# Tuning a minibinder against a bacterial DUF507 family protein

The target, a DUF507 family protein: MRLREEQIRRLAEKVCSDLMAEALIVPKQGRNAVVEGIAGAIIQDIRREQALEKDAERMLDDTIAAMGRGAADIDRRRMLRMIKEKLAKDRKIVL

The starting minibinder, 94 residues long: SKKIKKLVKKAKKAMKKDFKKLFGPDAKPDPKKYGALVVKLDGINVVVFAMADPVVGPSFVAVLTDKDDPKPKRAILSPLPDLIEVKLPAKSLQ

Predicted structure:
């Protein structure tokens, strides 16, 4: 699933509005600050996941390059998944 | 509706898993201490949990799902302790 920044902004606005309408939250510093906080959290999470994916692919390529002639037998998909899971745990990122 | 209840149940499971991943295997939100809401935008369903967690503080967890994919694809934990106060009803939404 991919979200454009405009969709993220509209999502944050609607989440804030719906949570307030259900009396589940009360803004402490105004409604707009909550909307910005929600949108920022979504954007940051997407950026952190993208950076993690990029780092994992680079680490995989480096590992395979260091292995030399053994590289042909590597299950790249499984190895990439293991690297991504470790990075996600270390960085406390939900994939 | 029945589809919405099923979606919320799956999102609840995903949220609990993601909480443990972020804060360790012994950390878990109290399932009776959060509210759940479905937000619909552009054909996408988003399950939002508003919670008053004692470790993280007031926060929300958004689980983004696609109409055509019944598995929640994403959970975003957003601690907002300075921006919101979470008000839970006497009985927690589940």
């Amino acid at each position: 699933m991919r979200l454009r920044e405009e969709q993220i902004r509209r999502l944050a606005e609607k989440v804030c509005s719906d949570l307030m309408a259900e009396a589940l939250i009360v803004p402490k510093q105004g409604r707009n600050a909550v909307v910005e906080g929600i949108a920022g959290a979504i954007i940051q999470d997407i950026r952190r996941e993208q950076a993690l994916e990029k780092d994992a692919e680079r680490m995989l390529d480096d590992t395979i390059a260091a292995m030399g002639r053994g590289a042909a037998d590597i299950d790249r998909r499984r190895m990439l998944r293991m690297i991504k899971e470790k990075l996600a745990k270390d960085r406390k990122i939900v994939l | 509706s029945k589809k919405i209840k099923k979606l919320v149940k799956k999102a609840k499971k995903a949220m609990k898993k993601d909480f443990k991943k972020l804060f360790g295997p012994d950390a878990k939100p109290d399932p009776k201490k959060y509210g759940a809401l479905v937000v619909k935008l552009d054909g996408i369903n988003v399950v939002v949990f508003a919670m008053a967690d004692p470790v993280v503080g007031p926060s929300f967890v958004a689980v983004l799902t696609d109409k055509d994919d019944p598995k929640p694809k994403r959970a975003i934990l957003s601690p907002l302790p300075d921006l919101i106060e979470v008000k839970l009803p006497a009985k927690s939404l589940q």

The binder lays a β-sheet across the target's helices, covering a hydrophobic patch formed by target residues Leu11, Val15, Leu19, Ile38 and Ile42. Charged target residues, including Arg10, Asp45 and Glu49, line the rim. Along one edge, the binder's fifth strand and its flanking loops form backbone hydrogen bonds with the target segment from Leu24 to Lys28.

Every structure here, and every verdict on binding, is computed rather than measured. Each candidate is made from and compared with the parent sequence, meaning the best design so far.

## 1. Glutamate in place of Phe60, tyrosine in place of Val86

This pair of mutations is a large predicted loss for binding. In the parent, Phe60 on the third strand rests against target Ile38, while Val86 on the fifth only grazes target Leu24 and Ile25. The candidate cannot be placed reliably on the target, so its contacts are unknown. Burying a charge beside Ile38 is a plausible cost, but the tyrosine may contribute too.

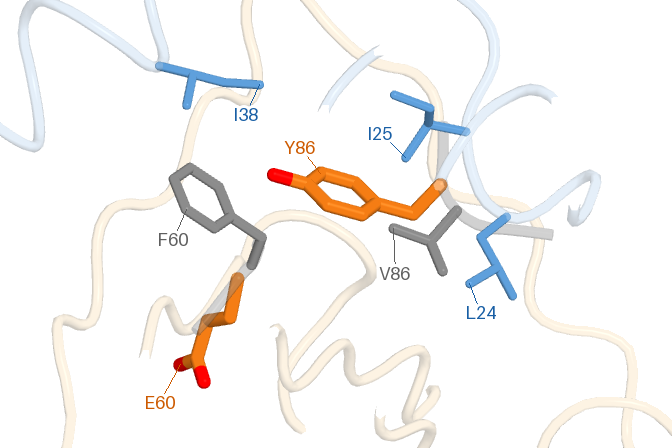
Glutamate in place of Phe60 and tyrosine in place of Val86, near target Leu24, Ile25 and Ile38, with old side chains gray, new ones orange and target residues blue. Each close-up shows one of several predicted models, with close polar atoms joined by dashes; some don't hold up in repeat predictions, and the text doesn't count them.

## 2. Tyrosine in place of Lys73

With this mutation, the binder's modelled hold on the target is looser. Lys73, on the binder's fourth strand, lies against target Met1. A rigid ring may fit there less well than a flexible lysine, though the candidate yields no trustworthy bound structure to check.

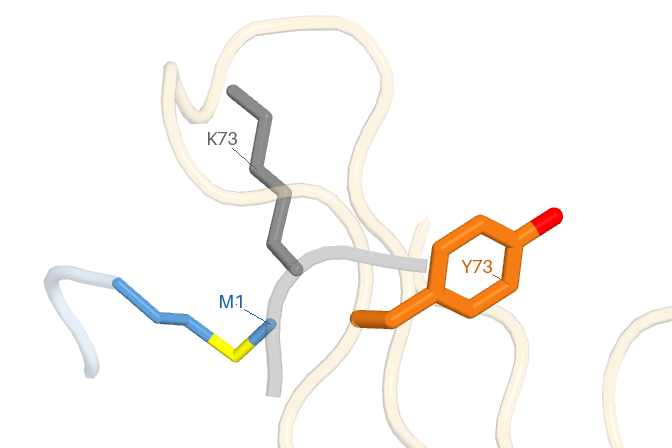
Tyrosine in place of Lys73, beside target Met1.

## 3. Lysine in place of Asp66

Under this charge reversal, predicted affinity moves downward. Asp66, on the binder's third strand, only brushes target Met1, and the lysine variant's position on the target is uncertain. So faint a contact does not explain the loss.

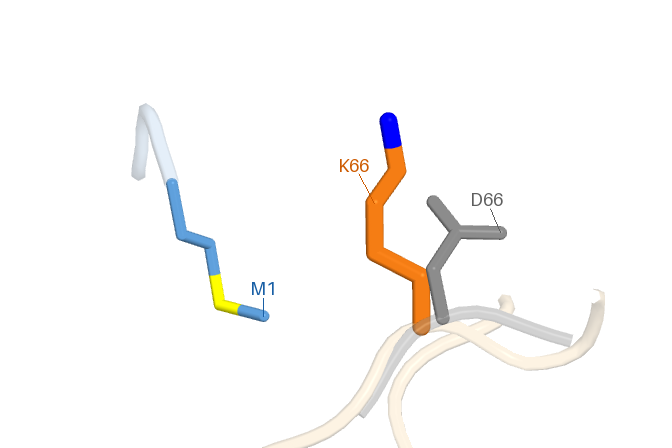
Lysine in place of Asp66, beside target Met1.

## 4. Phenylalanine in place of Arg74

The computed grip of this variant loosens. Arg74 reaches from the binder's fourth strand to form salt bridges with target Asp45 and Glu49. No dependable complex emerges for the candidate, but phenylalanine cannot pair with those acidic side chains, which probably accounts for the drop.

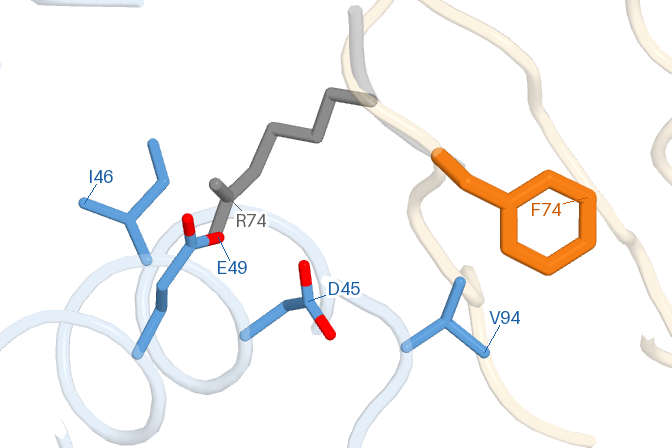
Phenylalanine in place of Arg74, with target Asp45, Ile46, Glu49 and Val94.

## 5. Isoleucine in place of Leu37, leucine in place of Phe60

This candidate's predicted affinity is higher than that of the parent sequence. On the binder's first strand, Ile37 keeps the same neighbours as leucine: target Asp18, Leu19 and Glu22. Binder Leu60 still meets target Ile38 and now touches Leu19 as well.

Leucine may settle between the target helices more comfortably than a flat ring, although neither mutation is tested alone. Both are carried forward.

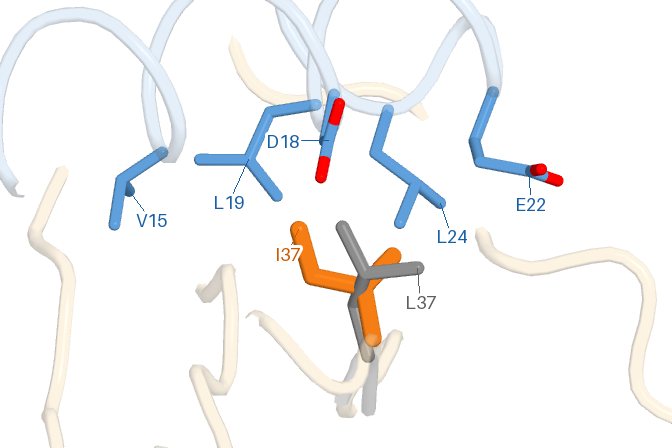
Isoleucine in place of Leu37, among target Val15, Asp18, Leu19, Glu22 and Leu24.

## 6. Leucine in place of Asp18

This mutation in the binder's first helix appears to leave computed affinity far higher. The aspartate sits against Val94, the target's last residue, whereas the leucine hardly reaches it. Elsewhere, binder Ile76 picks up a contact with target Ala41.

These small shifts do not explain so large a gain. Perhaps it helps to remove a negative charge from beside a hydrophobic residue at the target's C-terminus, or perhaps leucine steadies the binder's helix. Leu18 joins the parent sequence.

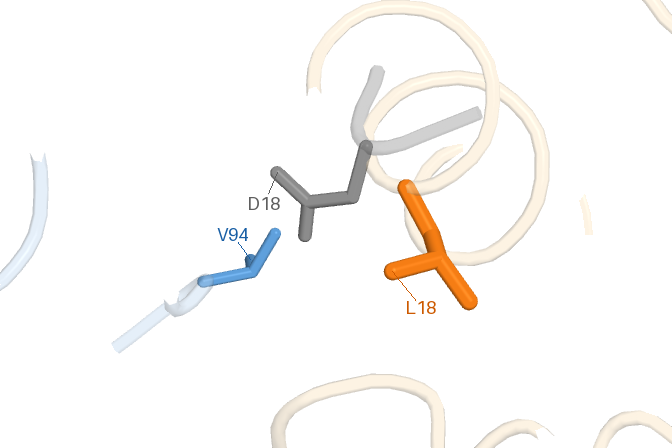
Leucine in place of binder Asp18 near target Val94, with the old binder overlaid on the new pose.

## 7. Leucine in place of Gly35, asparagine in place of Leu80

Together, these mutations are a large loss for modelled binding. Leu35, on the first strand, presses against target Leu24, which glycine only skims. In a binder loop, Leu80 covers target Gly37, while Asn80 finds no lasting partner.

Binder Lys21 and Arg74 gain hydrogen bonds to the backbone of the target's tail, but Ile37 loses target Glu22 and Leu60 loses target Ile38. Either mutation could be shifting the sheet away from its better fit.

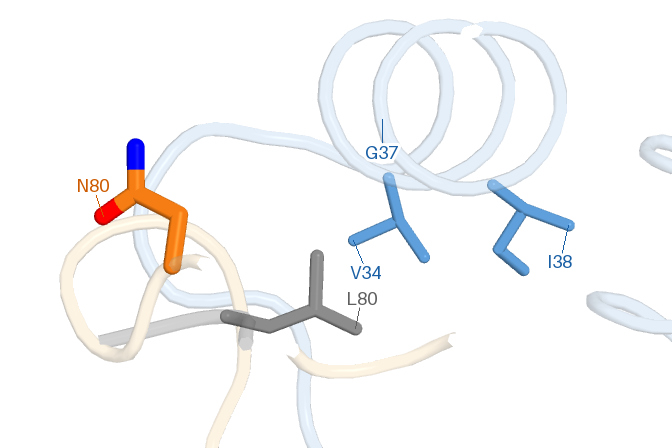
Asparagine in place of Leu80, with target Val34, Gly37 and Ile38.

## 8. Alanine in place of Asp66, aspartate in place of Glu85

The predicted hold is neither tighter nor looser. Binder position 66 stays in marginal contact with target Met1. On the fifth strand, Asp85 preserves the backbone hydrogen bond to target Val26 and adds a salt bridge to Lys28. Ion pairs at an interface's edge compete with water, which may be why this one brings no evident benefit. The parent sequence stays as it is.

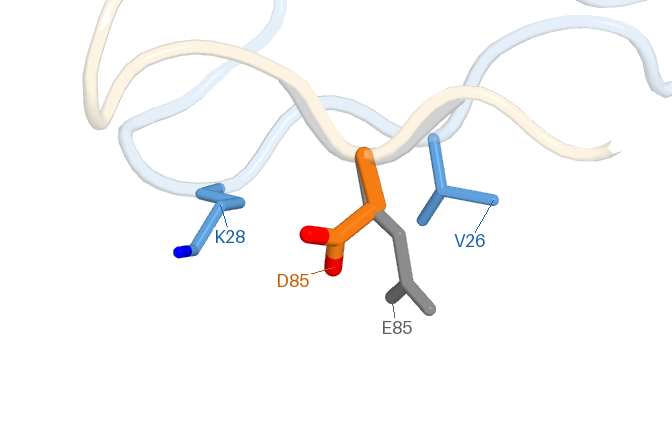
Aspartate in place of Glu85, with target Val26 and Lys28.

## 9. Valine in place of Leu77

Under this mutation, computed affinity is essentially unmoved. Both side chains at this fourth-strand position only graze target Ala41, so there seems to be little direct contact to gain or lose. Leu77 remains.

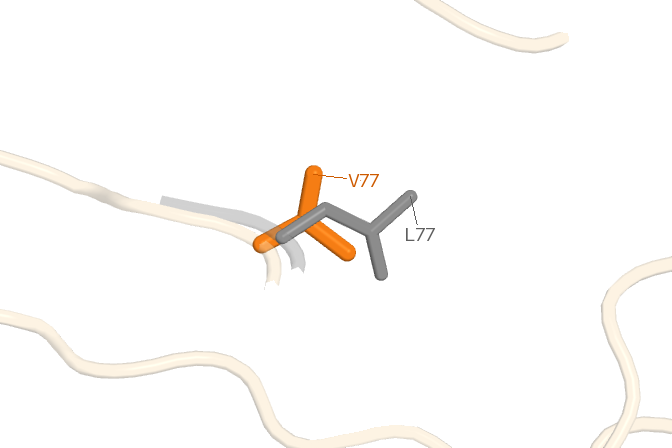
Valine in place of Leu77, with no target residue close enough to draw.

## 10. Leucine in place of Ala62

The modelled grip of this variant tightens. Ala62, on the binder's third strand, makes no consistent contact with the target, but leucine reaches target Ile42. Binder Leu83 also gains a contact with target Ala33. The longer side chain likely fills a gap over the hydrophobic patch, and it is carried forward.

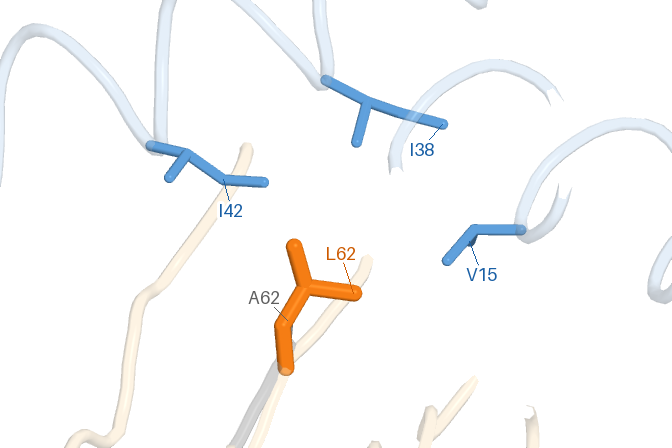
Leucine in place of Ala62, facing target Val15, Ile38 and Ile42.

## 11. Leucine in place of Ala75

This candidate's predicted affinity is about the same as the parent's. On the fourth strand, Ala75 brushes target Asp45, while leucine leans on target Val94. Binder Arg74 gains packing against Asp45, but binder Leu41 loses target Lys14. The changes may simply cancel, and the mutation is not kept.

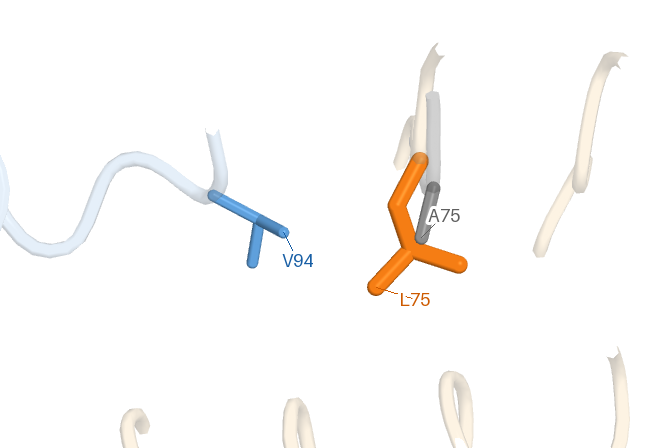
Leucine in place of Ala75, beside target Val94.

## 12. Glutamate in place of Lys40, isoleucine in place of Ser78

It would seem that this pair leaves computed affinity where it was. Position 40, on the first strand, scarcely meets target Lys14 with either charge. On the fourth strand, Ile78 turns serine's light touch on target Ile38 and Ala41 into real packing. The extra contact brings no net gain in this pairing, so neither mutation is retained.

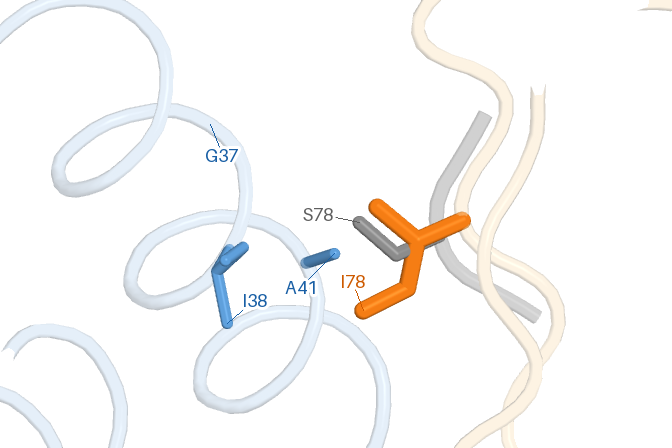
Isoleucine in place of Ser78, with target Gly37, Ile38 and Ala41.

## 13. Valine in place of Leu77, alongside Leu62

On the parent that now carries Leu62, this mutation is a predicted loss for binding. Position 77 again only skims target Ala41, but this time binder Arg74 loses its packing against target Ile46. The effect may travel along the fourth strand. As candidate 9 shows by comparison, the same mutation can fare differently in different parents.

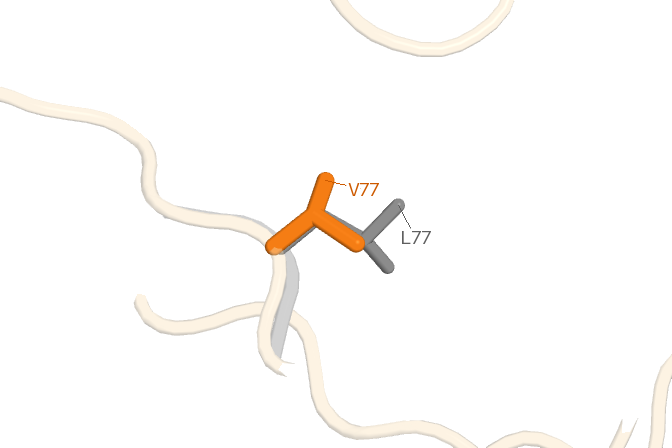
Valine in place of Leu77, with no target residue within drawing range.

## 14. Aspartate in place of Leu18, valine in place of Lys73

With these mutations, the expected hold is looser. Binder Asp18 returns to target Val94, Val73 keeps the lysine's contact with target Met1, and Arg74 slips off target Ile46. Candidate 6 makes the restored aspartate the natural suspect, though the valine's share cannot be separated out.

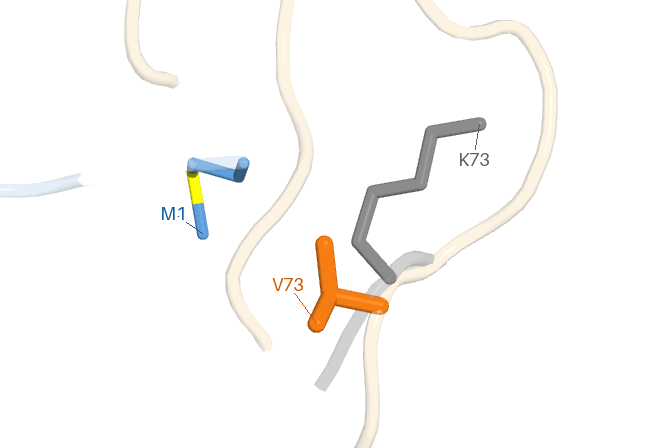
Valine in place of Lys73, beside target Met1.

## 15. Methionine in place of Glu85

Under this mutation, predicted affinity holds about steady. Both residues make the same hydrogen bond with target Val26. Because that bond joins backbone to backbone, it probably depends little on the side chain. The parent keeps Glu85.

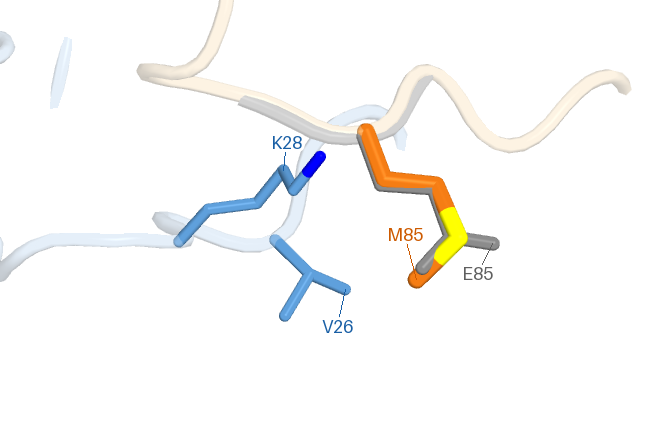
Methionine in place of Glu85, with target Val26 and Lys28.

## 16. Arginine in place of Lys87

The computed grip neither tightens nor loosens. In the loop after the binder's fifth strand, arginine gives up packing against target Leu24 but retains the backbone hydrogen bond to it, along with the Val26 contact. Those interactions appear sufficient, and the parent is unchanged.

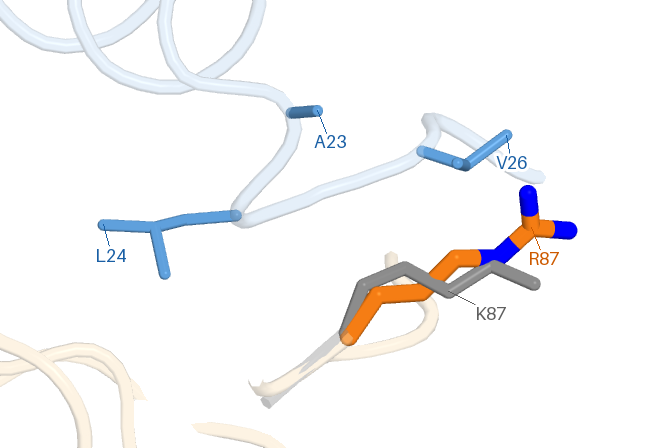
Arginine in place of Lys87, with target Ala23, Leu24 and Val26.

## 17. Phenylalanine in place of Leu62

This variant's modelled affinity is lower than the parent's. The ring meets target Ile38 instead of Ile42, and binder Lys73, Arg74 and Leu83 lose their packing against target Met1, Ile46 and Ala33, respectively. Position 62 seems to have a preferred size: alanine falls short, leucine fits and phenylalanine crowds the interface.

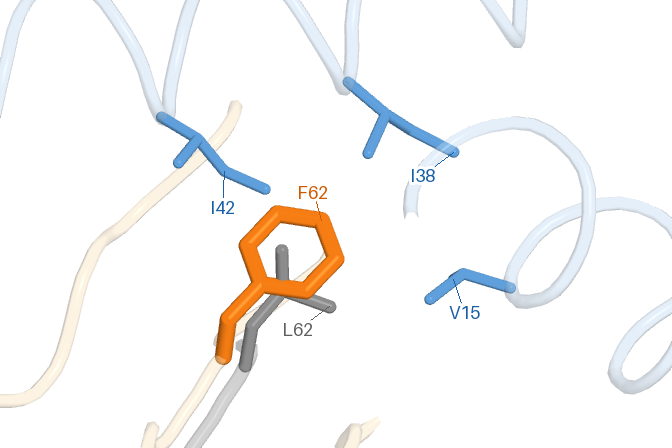
Phenylalanine in place of Leu62, facing target Val15, Ile38 and Ile42.

## 18. Phenylalanine in place of Val48, isoleucine in place of Glu85

This pair appears to leave predicted affinity far lower. Val48, on the second strand, touches target Val15 and Leu19, whereas phenylalanine keeps only Val15. Binder Val39, Leu41 and Leu62 also lose contacts with the target helices.

Ile85 preserves the backbone bond to target Val26 and rests against Lys28. That points to the bulky ring as the likelier cause, although it is not tested alone.

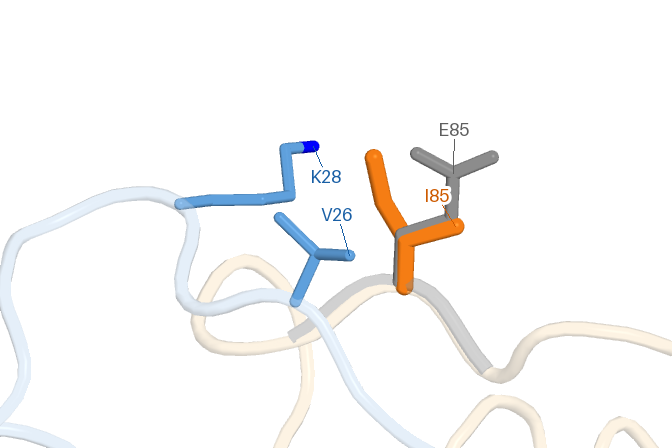
Isoleucine in place of Glu85, with target Val26 and Lys28.

## 19. Alanine in place of Ser78

This mutation is predicted to be binding-neutral. Serine lightly touches target Gly37, Ile38 and Ala41, while alanine grazes only Ala41, and binder Leu83 loses target Ala33. The serine hydroxyl seems to contribute little, and the mutation is not carried forward.

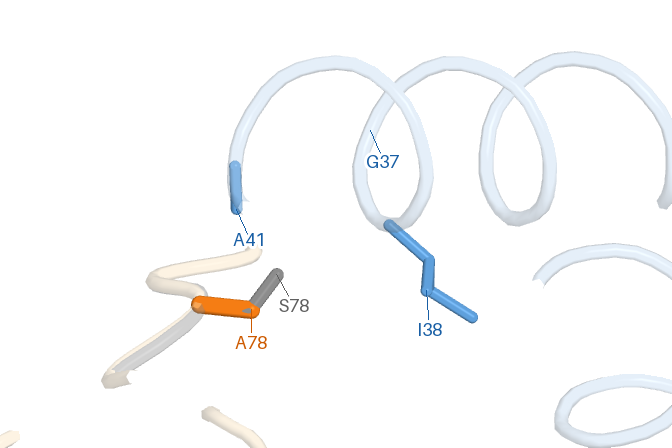
Alanine in place of Ser78, with target Gly37, Ile38 and Ala41.

## The resulting design

The best design is candidate 10, with leucine in place of Asp18, Phe60 and Ala62, and isoleucine in place of Leu37. It is predicted to bind far better than the start, and its interface is modelled with confidence.

Its sequence: SKKIKKLVKKAKKAMKKLFKKLFGPDAKPDPKKYGAIVVKLDGINVVVFAMADPVVGPSLVLVLTDKDDPKPKRAILSPLPDLIEVKLPAKSLQ

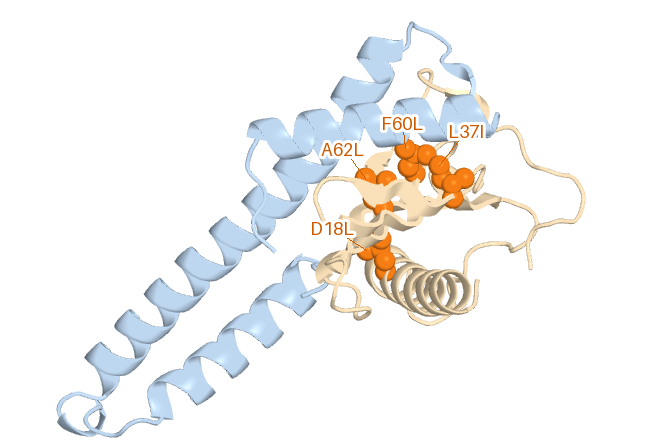
The whole final complex, with the target pale blue, the binder pale orange and side chains that differ from the start as orange spheres.

## What this target wants from a binder

At the centre, the predictions favor medium-sized aliphatic side chains. Binder Ile37, Val39, Leu41, Val46 and Val48 cover the target helix running from Arg10 to Glu22, while Leu60, Leu62 and Ile76 meet the helix bearing Ile38 and Ile42. Near the target's tail, binder position 18 does much better as leucine than as aspartate.

At the rim, the favored design pairs binder Arg74 with target Asp45 and Glu49, and binder Asp42 with target Arg10, though Asp42 is never varied. It also keeps binder Lys73 against target Met1 and binder Leu80 over target Gly37. Binder positions 83, 85 and 87 secure the edge through their backbones, and the latter two tolerate some side-chain changes.

The predictions argue against aromatic rings at binder positions 62, 73 and 74, lysine at 66, and valine at 77 once Leu62 is present. On the less certain evidence of paired mutations, they also disfavor a charge at 60, extra bulk at 48 and a polar residue at 80. Overall, they favor filling the hydrophobic patch without crowding it, while keeping the rim's salt bridges and backbone pairing intact.